The target is an HNH endonuclease from Aeromonas, and the binder is a nanobody, a single antibody domain that reaches its target mainly through three loops, CDR1, CDR2 and CDR3. Residues are numbered straight along each chain as shown, not by an antibody scheme.

Target sequence: MGKIAKQRHQAAVRQSFHCFYCGLPMWEASPAALMHQYRLTPAEARMLQCTGEHLQPRSNGGSNQPANIVAACRHCNDTRHKTPKVLSPEQYQKKVRARVGKV

Starting nanobody: QVQLQESGGGLVQTGGSLRLSCKASGRTSGIKDVAWSRQAPGKQREFVASIIIAFGFTYYSGSVKGRFTVSRDNAKETVYLQMNDLKPEDSAVYYCAAARRMVPRGSLGNVDYWGRGTQVTVSS

Structure prediction before any mutation:
């Protein structure tokens, strides 16, 4: 078991397995329960896979301490990193939660 | 603490088109799912379409798939329902609904907020 995977899991537990950014439920080992509960396709369930993120990146002095690690779904992780200007975790969370509309 | 206001209903001929709007106001932060439902006289309210806000992923009932499109506009805090190729059986009061939790696809359970509805009437 990797140290990052343990810290991701601990973050997910603190977040009740809801994404730090969008607040949707996430899965770690198997999507089966979420797929059944929410009637998701496999493609949709893949987007809810739990990933780990540093609030402050290690290249900028961030650590692996619990306060610096959050759990985010694959969709939000991928989307934040693929925008032309990568927003900070806090900025992206506010954007995702602030309004009804296209990201 | 969220108000939903539908607009865009009206009378249209078979084969015609309408676009409904659902404007959200108040404490809209944290809405996860928006759905459209409809209710014809003497019938139960039925699911029409939904959108997962964070993903932009949409889901449609079998009766409307291919004819209706749900979308959203960030700047206006509005969700739309584009209705094409309308049929008399689409006549109903259309309601938008919003939830702060993810809702099972095709379901109207666990919805937190409902709009007042807008009438759509499709003539022969």
């Amino acid at each position: 078991m990797g140290k990052i995977a343990k810290q991701r899991h601990q973050a997910a537990v603190r977040q009740s397995f809801h994404c730090f950014y969008c607040g949707l439920p996430m899965w770690e080992a198997s999507p089966a329960a979420l797929m059944h509960q929410y009637r998701l396709t496999p493609a949709e369930a893949r987007m809810l896979q739990c990933t780990g993120e540093h609030l402050q990146p290690r290249s900028n002095g961030g650590s692996n301490q619990p306060a610096n690690i959050v759990a985010a779904c694959r969709h939000c992780n991928d989307t934040r990193h693929k925008t032309p200007k990568v927003l900070s975790p806090e900025q992206y969370q506010k954007k995702v939660r602030a309004r009804v509309g296209k990201v | 603490q969220v108000q939903l206001q539908e607009s865009g209903g009206g009378l249209v001929q078979t084969g015609g088109s309408l676009r409904l709007s659902c404007k959200a106001s108040g404490r809209t932060s944290g809405i996860k799912d928006v759905a459209w439902s409809r209710q014809a006289p003497g019938k139960q309210r039925e699911f029409v379409a939904s959108i997962i806000i964070a993903f932009g992923f949409t889901y449609y009932s079998g009766s409307v798939k291919g004819r209706f499109t749900v979308s959203r506009d960030n700047a206006k805090e509005t969700v739309y329902l584009q209705m094409n190729d309308l049929k008399p059986e689409d006549s109903a009061v259309y309601y938008c609904a919003a939830a702060r939790r993810m809702v099972p696809r095709g379901s109207l359970g666990n919805v937190d907020y409902w709009g007042r509805g807008t009438q759509v009437t499709v003539s022969s």

The structures are models, and every effect on binding was likewise estimated by computer, from a model's own confidence in the interface; nothing here was measured.

### Round 1: T28V + S29T + V103L

Versus the starting design, the T28V + S29T + V103L variant is predicted to bind better. Positions 28 and 29 lie in CDR1 and position 103 in CDR3. Thr28 had no steady partner, while Val28 lightly touches the target's Gly101 and Lys102. Ser29 brushed the target's Arg97; Thr29 brushes Gly101 instead. Residue 103 grazes the target's Tyr38 before and after. Larger differences appear at unchanged binder residues: Ile31 gains a backbone-to-backbone hydrogen bond with the target's Val100, Ile53 now rests on Arg99, and the side chain of Arg72 hydrogen-bonds to the backbone of Arg99. These added contacts may account for the gain, but the three changes came together and cannot be credited separately. All three were carried forward.

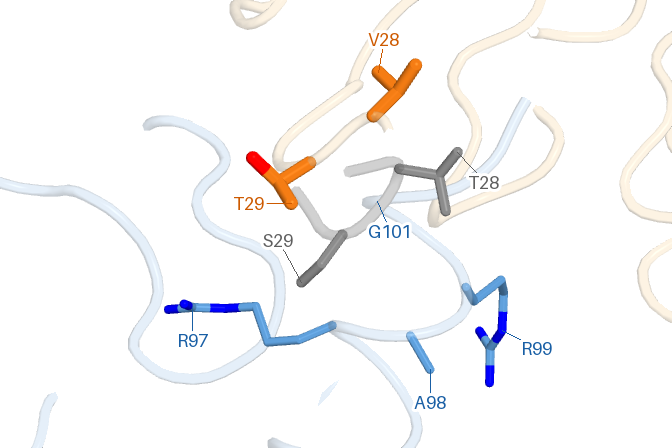
T28V and S29T beside the target's Arg97, Ala98, Arg99 and Gly101, with the old side chains in gray, the new ones in orange and the target's residues in blue. The close-ups each come from a single predicted structure, whose polar contacts are dashed; the text goes by what most predictions agree on, which may be fewer bonds.

### Round 2: T29D + F57Y + G106E

When T29D + F57Y + G106E is introduced into the best design so far, predicted binding to the target declines. In CDR1, Asp29 sits against the target's Val103, where Thr29 had only brushed Gly101. In CDR2, Phe57 lay against the target's Glu44 and Met47, and Tyr57 keeps only Glu44. In CDR3, Glu106 settles on the target's Arg39, which Gly106 had hardly reached. Elsewhere, Ile53 picks up Val100, but Ala24 loses Val103, and the hydrogen bonds from Ile31 to Val100 and from Arg72 to Arg99 disappear. Losing those bonds probably hurt, though which change disturbed them is unclear. None of the three was kept.

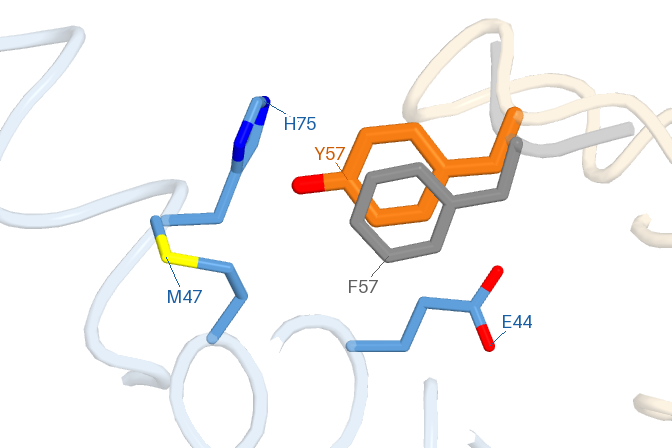
F57Y beside the target's Glu44, Met47 and His75.

### Round 3: R105D

The interaction between the target and the R105D variant suffers badly in the prediction. Arg105, in CDR3, was a busy residue. Its backbone formed hydrogen bonds with the target's Tyr38 and Arg39, while its side chain lay along Arg39 and Leu40 and paired its positive charge with the negative charge of Glu44. With Asp105 the model found no placement it could trust, so no replacement contacts can be described. A likely reason is charge: aspartate is negative, and would be repelled by Glu44 where arginine was attracted. Arg105 stayed.

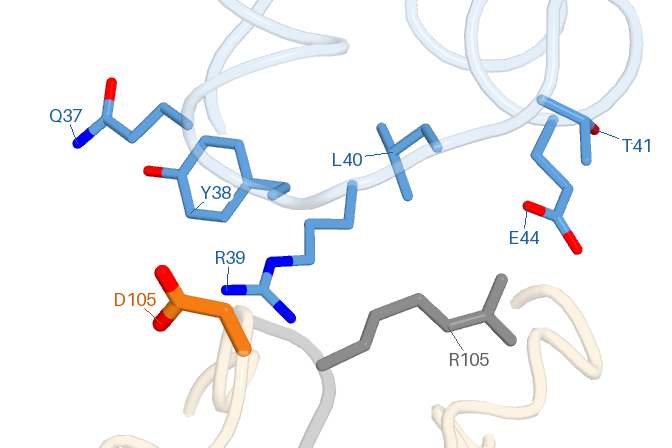
R105D beside the target's Gln37, Tyr38, Arg39, Leu40, Thr41 and Glu44.

### Round 4: M102F

Introducing M102F is expected to lower binding to the target. Met102, in CDR3, nestled among the target's Leu24, Pro25, Tyr38, Leu40 and Leu48, a mostly nonpolar group. Phe102 is nonpolar too and keeps four of these neighbors, losing Leu48. The whole binder also shifts. Ile31 gives up its hydrogen bond with Val100, Ile53 leaves Arg99, and the binder's Arg27 comes near Arg99, placing two positive charges close together. Phenylalanine's ring is bulkier and stiffer than methionine's slender chain, which may be why it suits this spot less well. Met102 stayed.

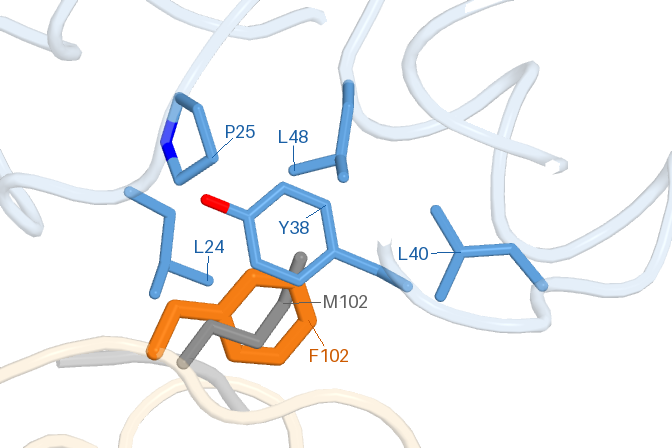
M102F beside the target's Leu24, Pro25, Tyr38, Leu40 and Leu48.

### Round 5: V28T + T29S + L103E

The V28T + T29S + L103E form of the binder is predicted to grip the target less tightly. The first two changes restore the starting residues in CDR1; the third puts a negative charge in CDR3. Thr28 gains something Val28 lacked, a side-chain hydrogen bond to the backbone of the target's Gly101. Ser29 merely skims Arg97 and Gly101, and Glu103, like Leu103, only grazes Tyr38. Meanwhile Ile31 loses its hydrogen bond with Val100, and Arg72 loses those to the backbones of Arg99 and Lys102. One new bond probably did not make up for three lost ones. The share of each change remains unknown, and Val28, Thr29 and Leu103 were retained.

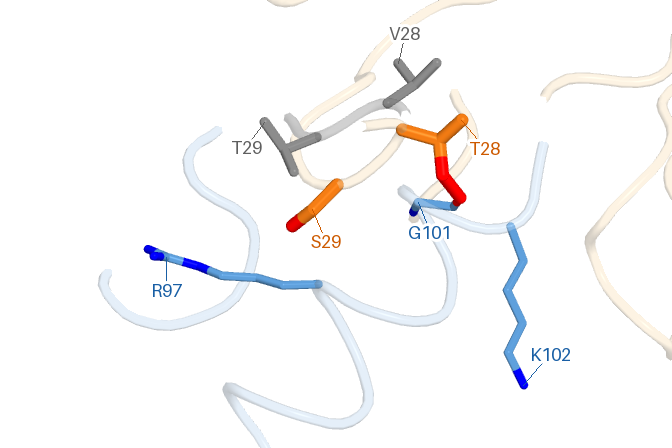
V28T and T29S beside the target's Arg97, Gly101 and Lys102.

### Round 6: F55L

As a result of F55L, predicted affinity toward the target is gained. Phe55, in CDR2, lay against the target's Cys22, Leu24, Leu48, Cys73 and His75. Leu55 keeps Leu24, Leu48 and His75 but no longer reaches the two cysteines. Ala24 and Arg72 of the binder also let go of Val103. By contacts alone this looks like a loss, so the list does not explain the improvement. One possibility is that the smaller side chain, still nonpolar, sits in the same place with less crowding. Leu55 was carried forward.

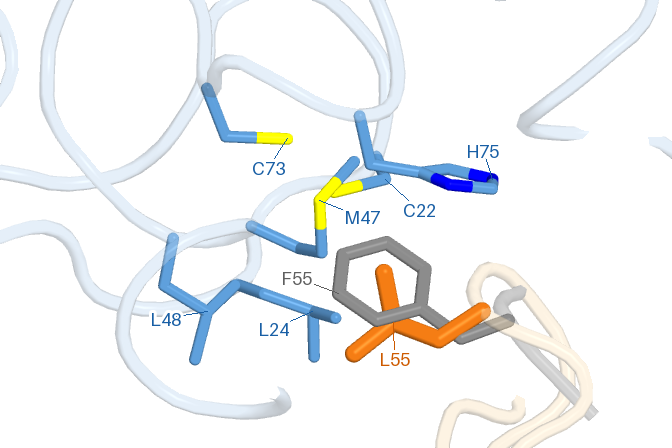
F55L beside the target's Cys22, Leu24, Met47, Leu48, Cys73 and His75.

### Round 7: G26L

Versus the best design so far, the G26L variant is predicted to bind about equally well. Gly26, in CDR1, had a glancing contact with the target's Val103; Leu26 has a similarly slight one with Gly101. Leucine brings a sizeable nonpolar side chain, but here it finds little to rest on, which would explain why so large a change in size matters so little. Gly26 was kept.

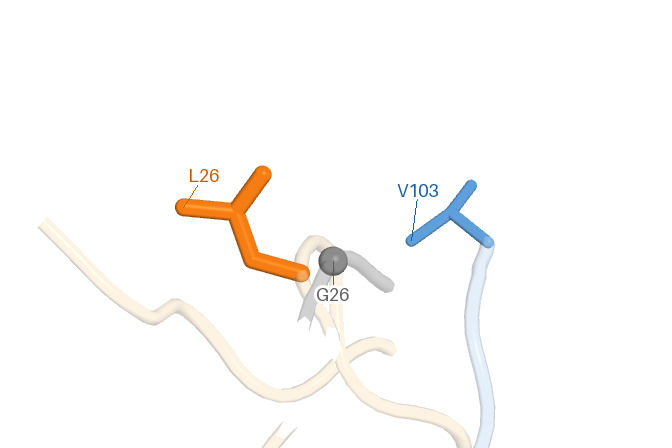
G26L beside the target's Val103.

### Round 8: L103I

When L103I is introduced into the best design so far, predicted binding to the target holds roughly steady. Leucine and isoleucine are the same size and equally nonpolar, differing only in where the chain branches, and each just grazes the target's Tyr38 from CDR3. Nearby, Met102 gains Leu40, while in CDR2 Ile53 loses Arg99. With so light a contact at position 103, a subtle change of shape probably has little to act on. Leu103 remained.

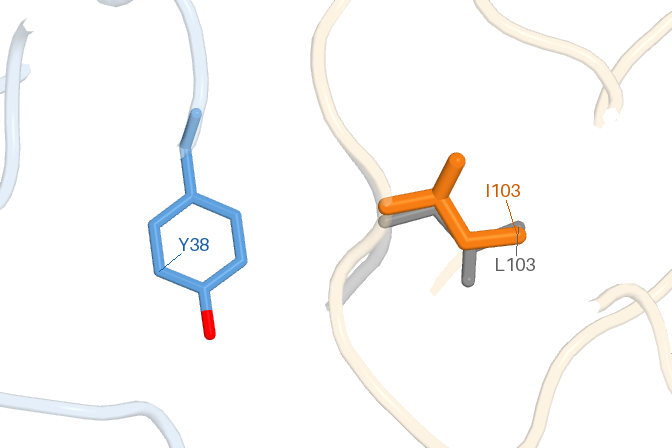
L103I beside the target's Tyr38.

### Round 9: M102R

The interaction between the target and the M102R variant suffers severely in the prediction. In the best design so far, Met102 lay against the target's Leu24, Pro25, Tyr38 and Leu48. Arginine is also long and flexible, but it carries a positive charge, and the model no longer offered a trustworthy arrangement of the two proteins. The probable reason is that a charged group is costly to bury among mostly nonpolar side chains that offer it no opposite charge. Met102 stayed in place.

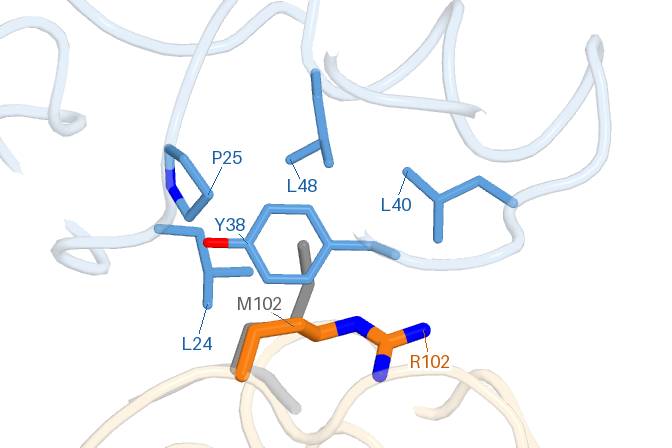
M102R, laid onto the earlier design's pose, beside the target's Leu24, Pro25, Tyr38, Leu40 and Leu48.

### Round 10: F57Y

Introducing F57Y is expected to leave binding to the target about where it was. Phe57, in CDR2, rested on the target's Glu44 and Met47, and Tyr57 does the same. Tyrosine is in effect phenylalanine with a hydroxyl group added, and no new hydrogen bond appears for that group, which fits the flat result. The same change was part of the losing trio in round 2. On its own it looks harmless, although position 55 has since changed from Phe to Leu, so the comparison is not exact. Phe57 was kept.

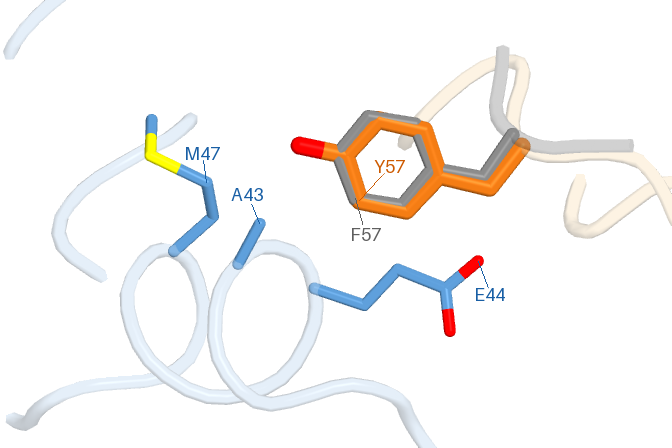
F57Y beside the target's Ala43, Glu44 and Met47.

### Round 11: L103M

The L103M form of the binder is predicted to grip the target about as tightly as before. Met103 is longer and more flexible than Leu103, yet it too only skims the target's Tyr38. The one other difference is that neighboring Met102 now reaches Leu40. As with isoleucine, the position seems too lightly engaged for the exact shape of a nonpolar side chain to count for much. Leu103 was retained.

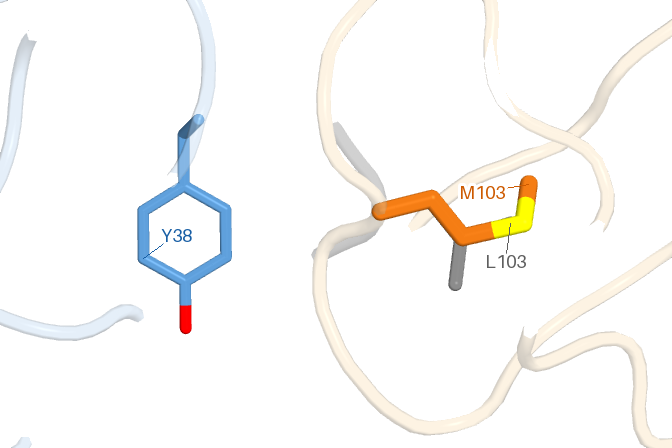
L103M beside the target's Tyr38.

### Round 12: F57L

As a result of F57L, predicted affinity toward the target is gained. Phe57 had rested on the target's Glu44 and Met47; Leu57 keeps only Glu44. Met47 is not abandoned, however, because the binder's Leu55 now lies against it, and Arg72 regains contact with Val103. Leucine is smaller than phenylalanine, and may leave room for these neighbors to settle closer. Leu57 was carried forward, joining Leu55 in CDR2.

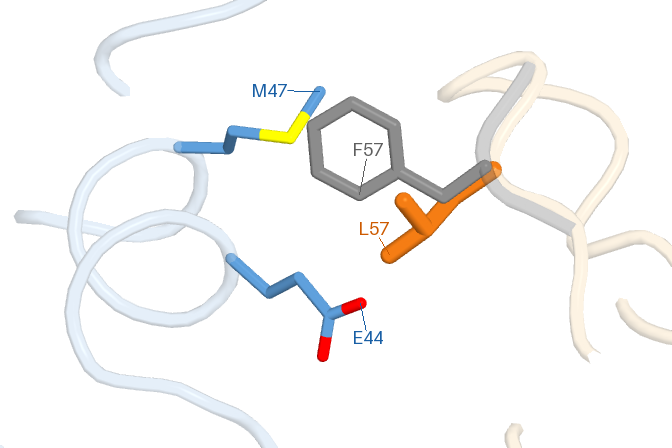
F57L beside the target's Glu44 and Met47.

### Round 13: G30D

Versus the best design so far, the G30D variant is predicted to bind about equally well. Gly30, in CDR1, brushed the target's Val100 and Gly101. Asp30 forms a salt bridge with the target's Arg97 and a backbone-to-backbone hydrogen bond with Ala98. The binder shifts as well: Ala24 gains backbone hydrogen bonds with Gly101 and Val103, but Ile31 loses its own with Val100, and both Ile53 and Arg72 leave Arg99. The gains and losses plausibly cancel, a reminder that a new salt bridge need not bring a net benefit. Gly30 stayed.

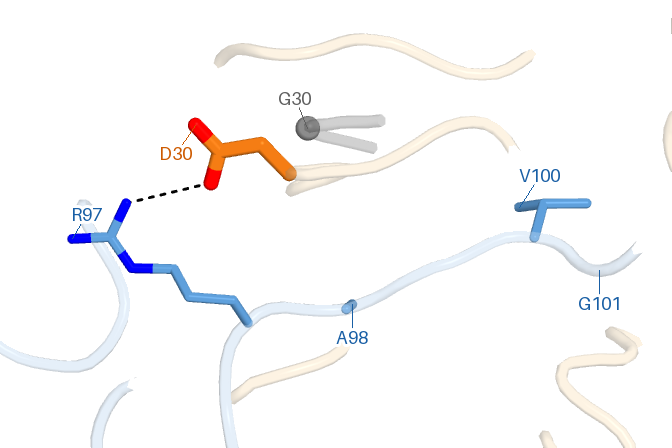
G30D beside the target's Arg97, Ala98, Val100 and Gly101.

### Round 14: R105W

When R105W is introduced into the best design so far, predicted binding to the target declines sharply. Arg105 had been holding Tyr38 and Arg39 through backbone hydrogen bonds and lying along Arg39 and Leu40. Trp105 does none of this. It sits instead against the target's Cys22, Leu24, Met47, Leu48, Cys73 and His75, in a different placement of the whole binder. A large aromatic side chain favors nonpolar surroundings, which may have pulled the binder out of its earlier position. Arg105 was kept.

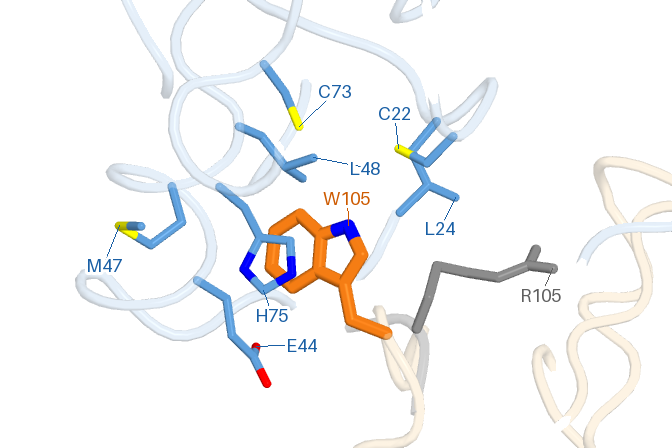
R105W in its new pose, with the old binder laid onto it, beside the target's Cys22, Leu24, Glu44, Met47, Leu48, Cys73 and His75.

### Round 15: G30P

The interaction between the target and the G30P variant is largely unaffected in the prediction. Proline is much more rigid than glycine, yet Pro30 brushes the same two target residues, Val100 and Gly101, that Gly30 did. The binder's Ala24 also gains Val103. The loop apparently tolerates the stiffer residue, and so slight a contact leaves little to win or lose. Gly30 remained.

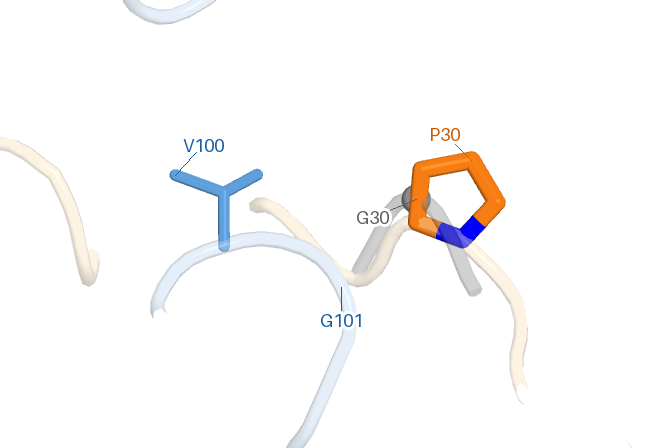
G30P beside the target's Val100 and Gly101.

### Round 16: L57G

Introducing L57G is expected to lower binding to the target. Leu57 rested on the target's Glu44, whereas Gly57, with no side chain to offer, hardly meets it. The binder shifts, Ile31 exchanges its hydrogen bond with Val100 for simple contact, and Arg72 loses both its hydrogen bond to the backbone of Lys102 and its contact with Val103, ending up close to the like-charged Arg99. Gly30 does gain a backbone hydrogen bond with Arg97. The missing bulk at position 57 probably started the loss. Leu57 stayed.

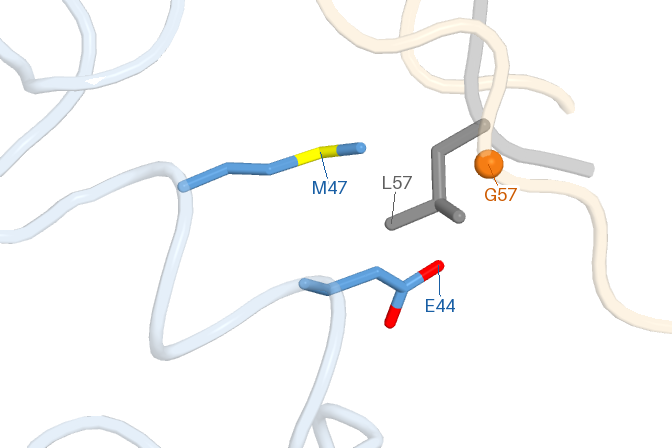
L57G beside the target's Glu44 and Met47.

### Round 17: P104R

The P104R form of the binder is predicted to grip the target about as tightly as before. Pro104, in CDR3, lay against the target's Tyr38 and Arg39. Arg104 still rests on Tyr38, and its side chain adds hydrogen bonds to the backbones of His36 and Gln37, but it also brings a positive charge close to that of Arg39. Elsewhere, Tyr59 gains Arg39 while Arg72 loses Arg99. The new bonds and the like-charge approach may offset each other. Pro104 was kept.

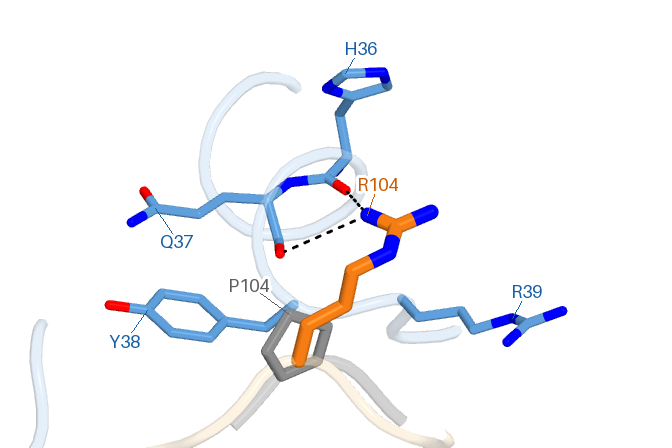
P104R beside the target's His36, Gln37, Tyr38 and Arg39.

### The best design overall

The best design overall is the one reached in round 12, which differs from the start by T28V, S29T, F55L, F57L and V103L. It is predicted to bind far better than the starting nanobody.

Final nanobody: QVQLQESGGGLVQTGGSLRLSCKASGRVTGIKDVAWSRQAPGKQREFVASIIIALGLTYYSGSVKGRFTVSRDNAKETVYLQMNDLKPEDSAVYYCAAARRMLPRGSLGNVDYWGRGTQVTVSS

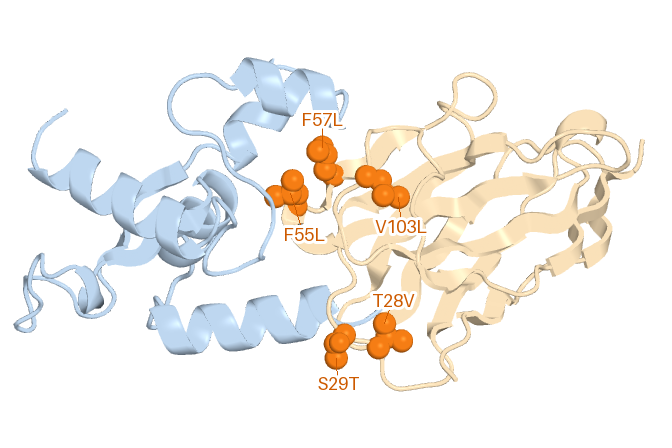
The whole final complex, with the target in pale blue, the binder in pale orange and the side chains that differ from the start as orange spheres.

### What this target wants from a binder

The predictions favor a binder that meets the nonpolar patch around the target's Leu24, Met47 and Leu48 with nonpolar side chains of moderate size. At position 102 methionine did best: phenylalanine was worse and a charged arginine far worse. At position 55 leucine surpassed phenylalanine. At position 57 leucine also did better than phenylalanine, tyrosine merely matched phenylalanine, and glycine gave up too much.

Position 105 calls for arginine, which lies along Arg39 and Leu40 while its backbone bonds with Tyr38 and Arg39. Neither a negative charge nor a large aromatic ring could replace it.

Other positions are forgiving. Position 103 accepted leucine, isoleucine or methionine, position 104 proline or arginine, position 30 glycine, aspartate or proline, and position 26 glycine or leucine. Valine at 28 and threonine at 29 belong to the best design, but they were only ever tested in company, as were glutamate at 103 and at 106, so their separate worth is uncertain.

Ile31 and Arg72 were never varied, yet their hydrogen bonds to the stretch from Arg99 to Lys102 were often missing when a variant fared worse. The safest course is to preserve them, and to avoid placing charge in the nonpolar patch or further positive charge beside Arg39 and Arg99.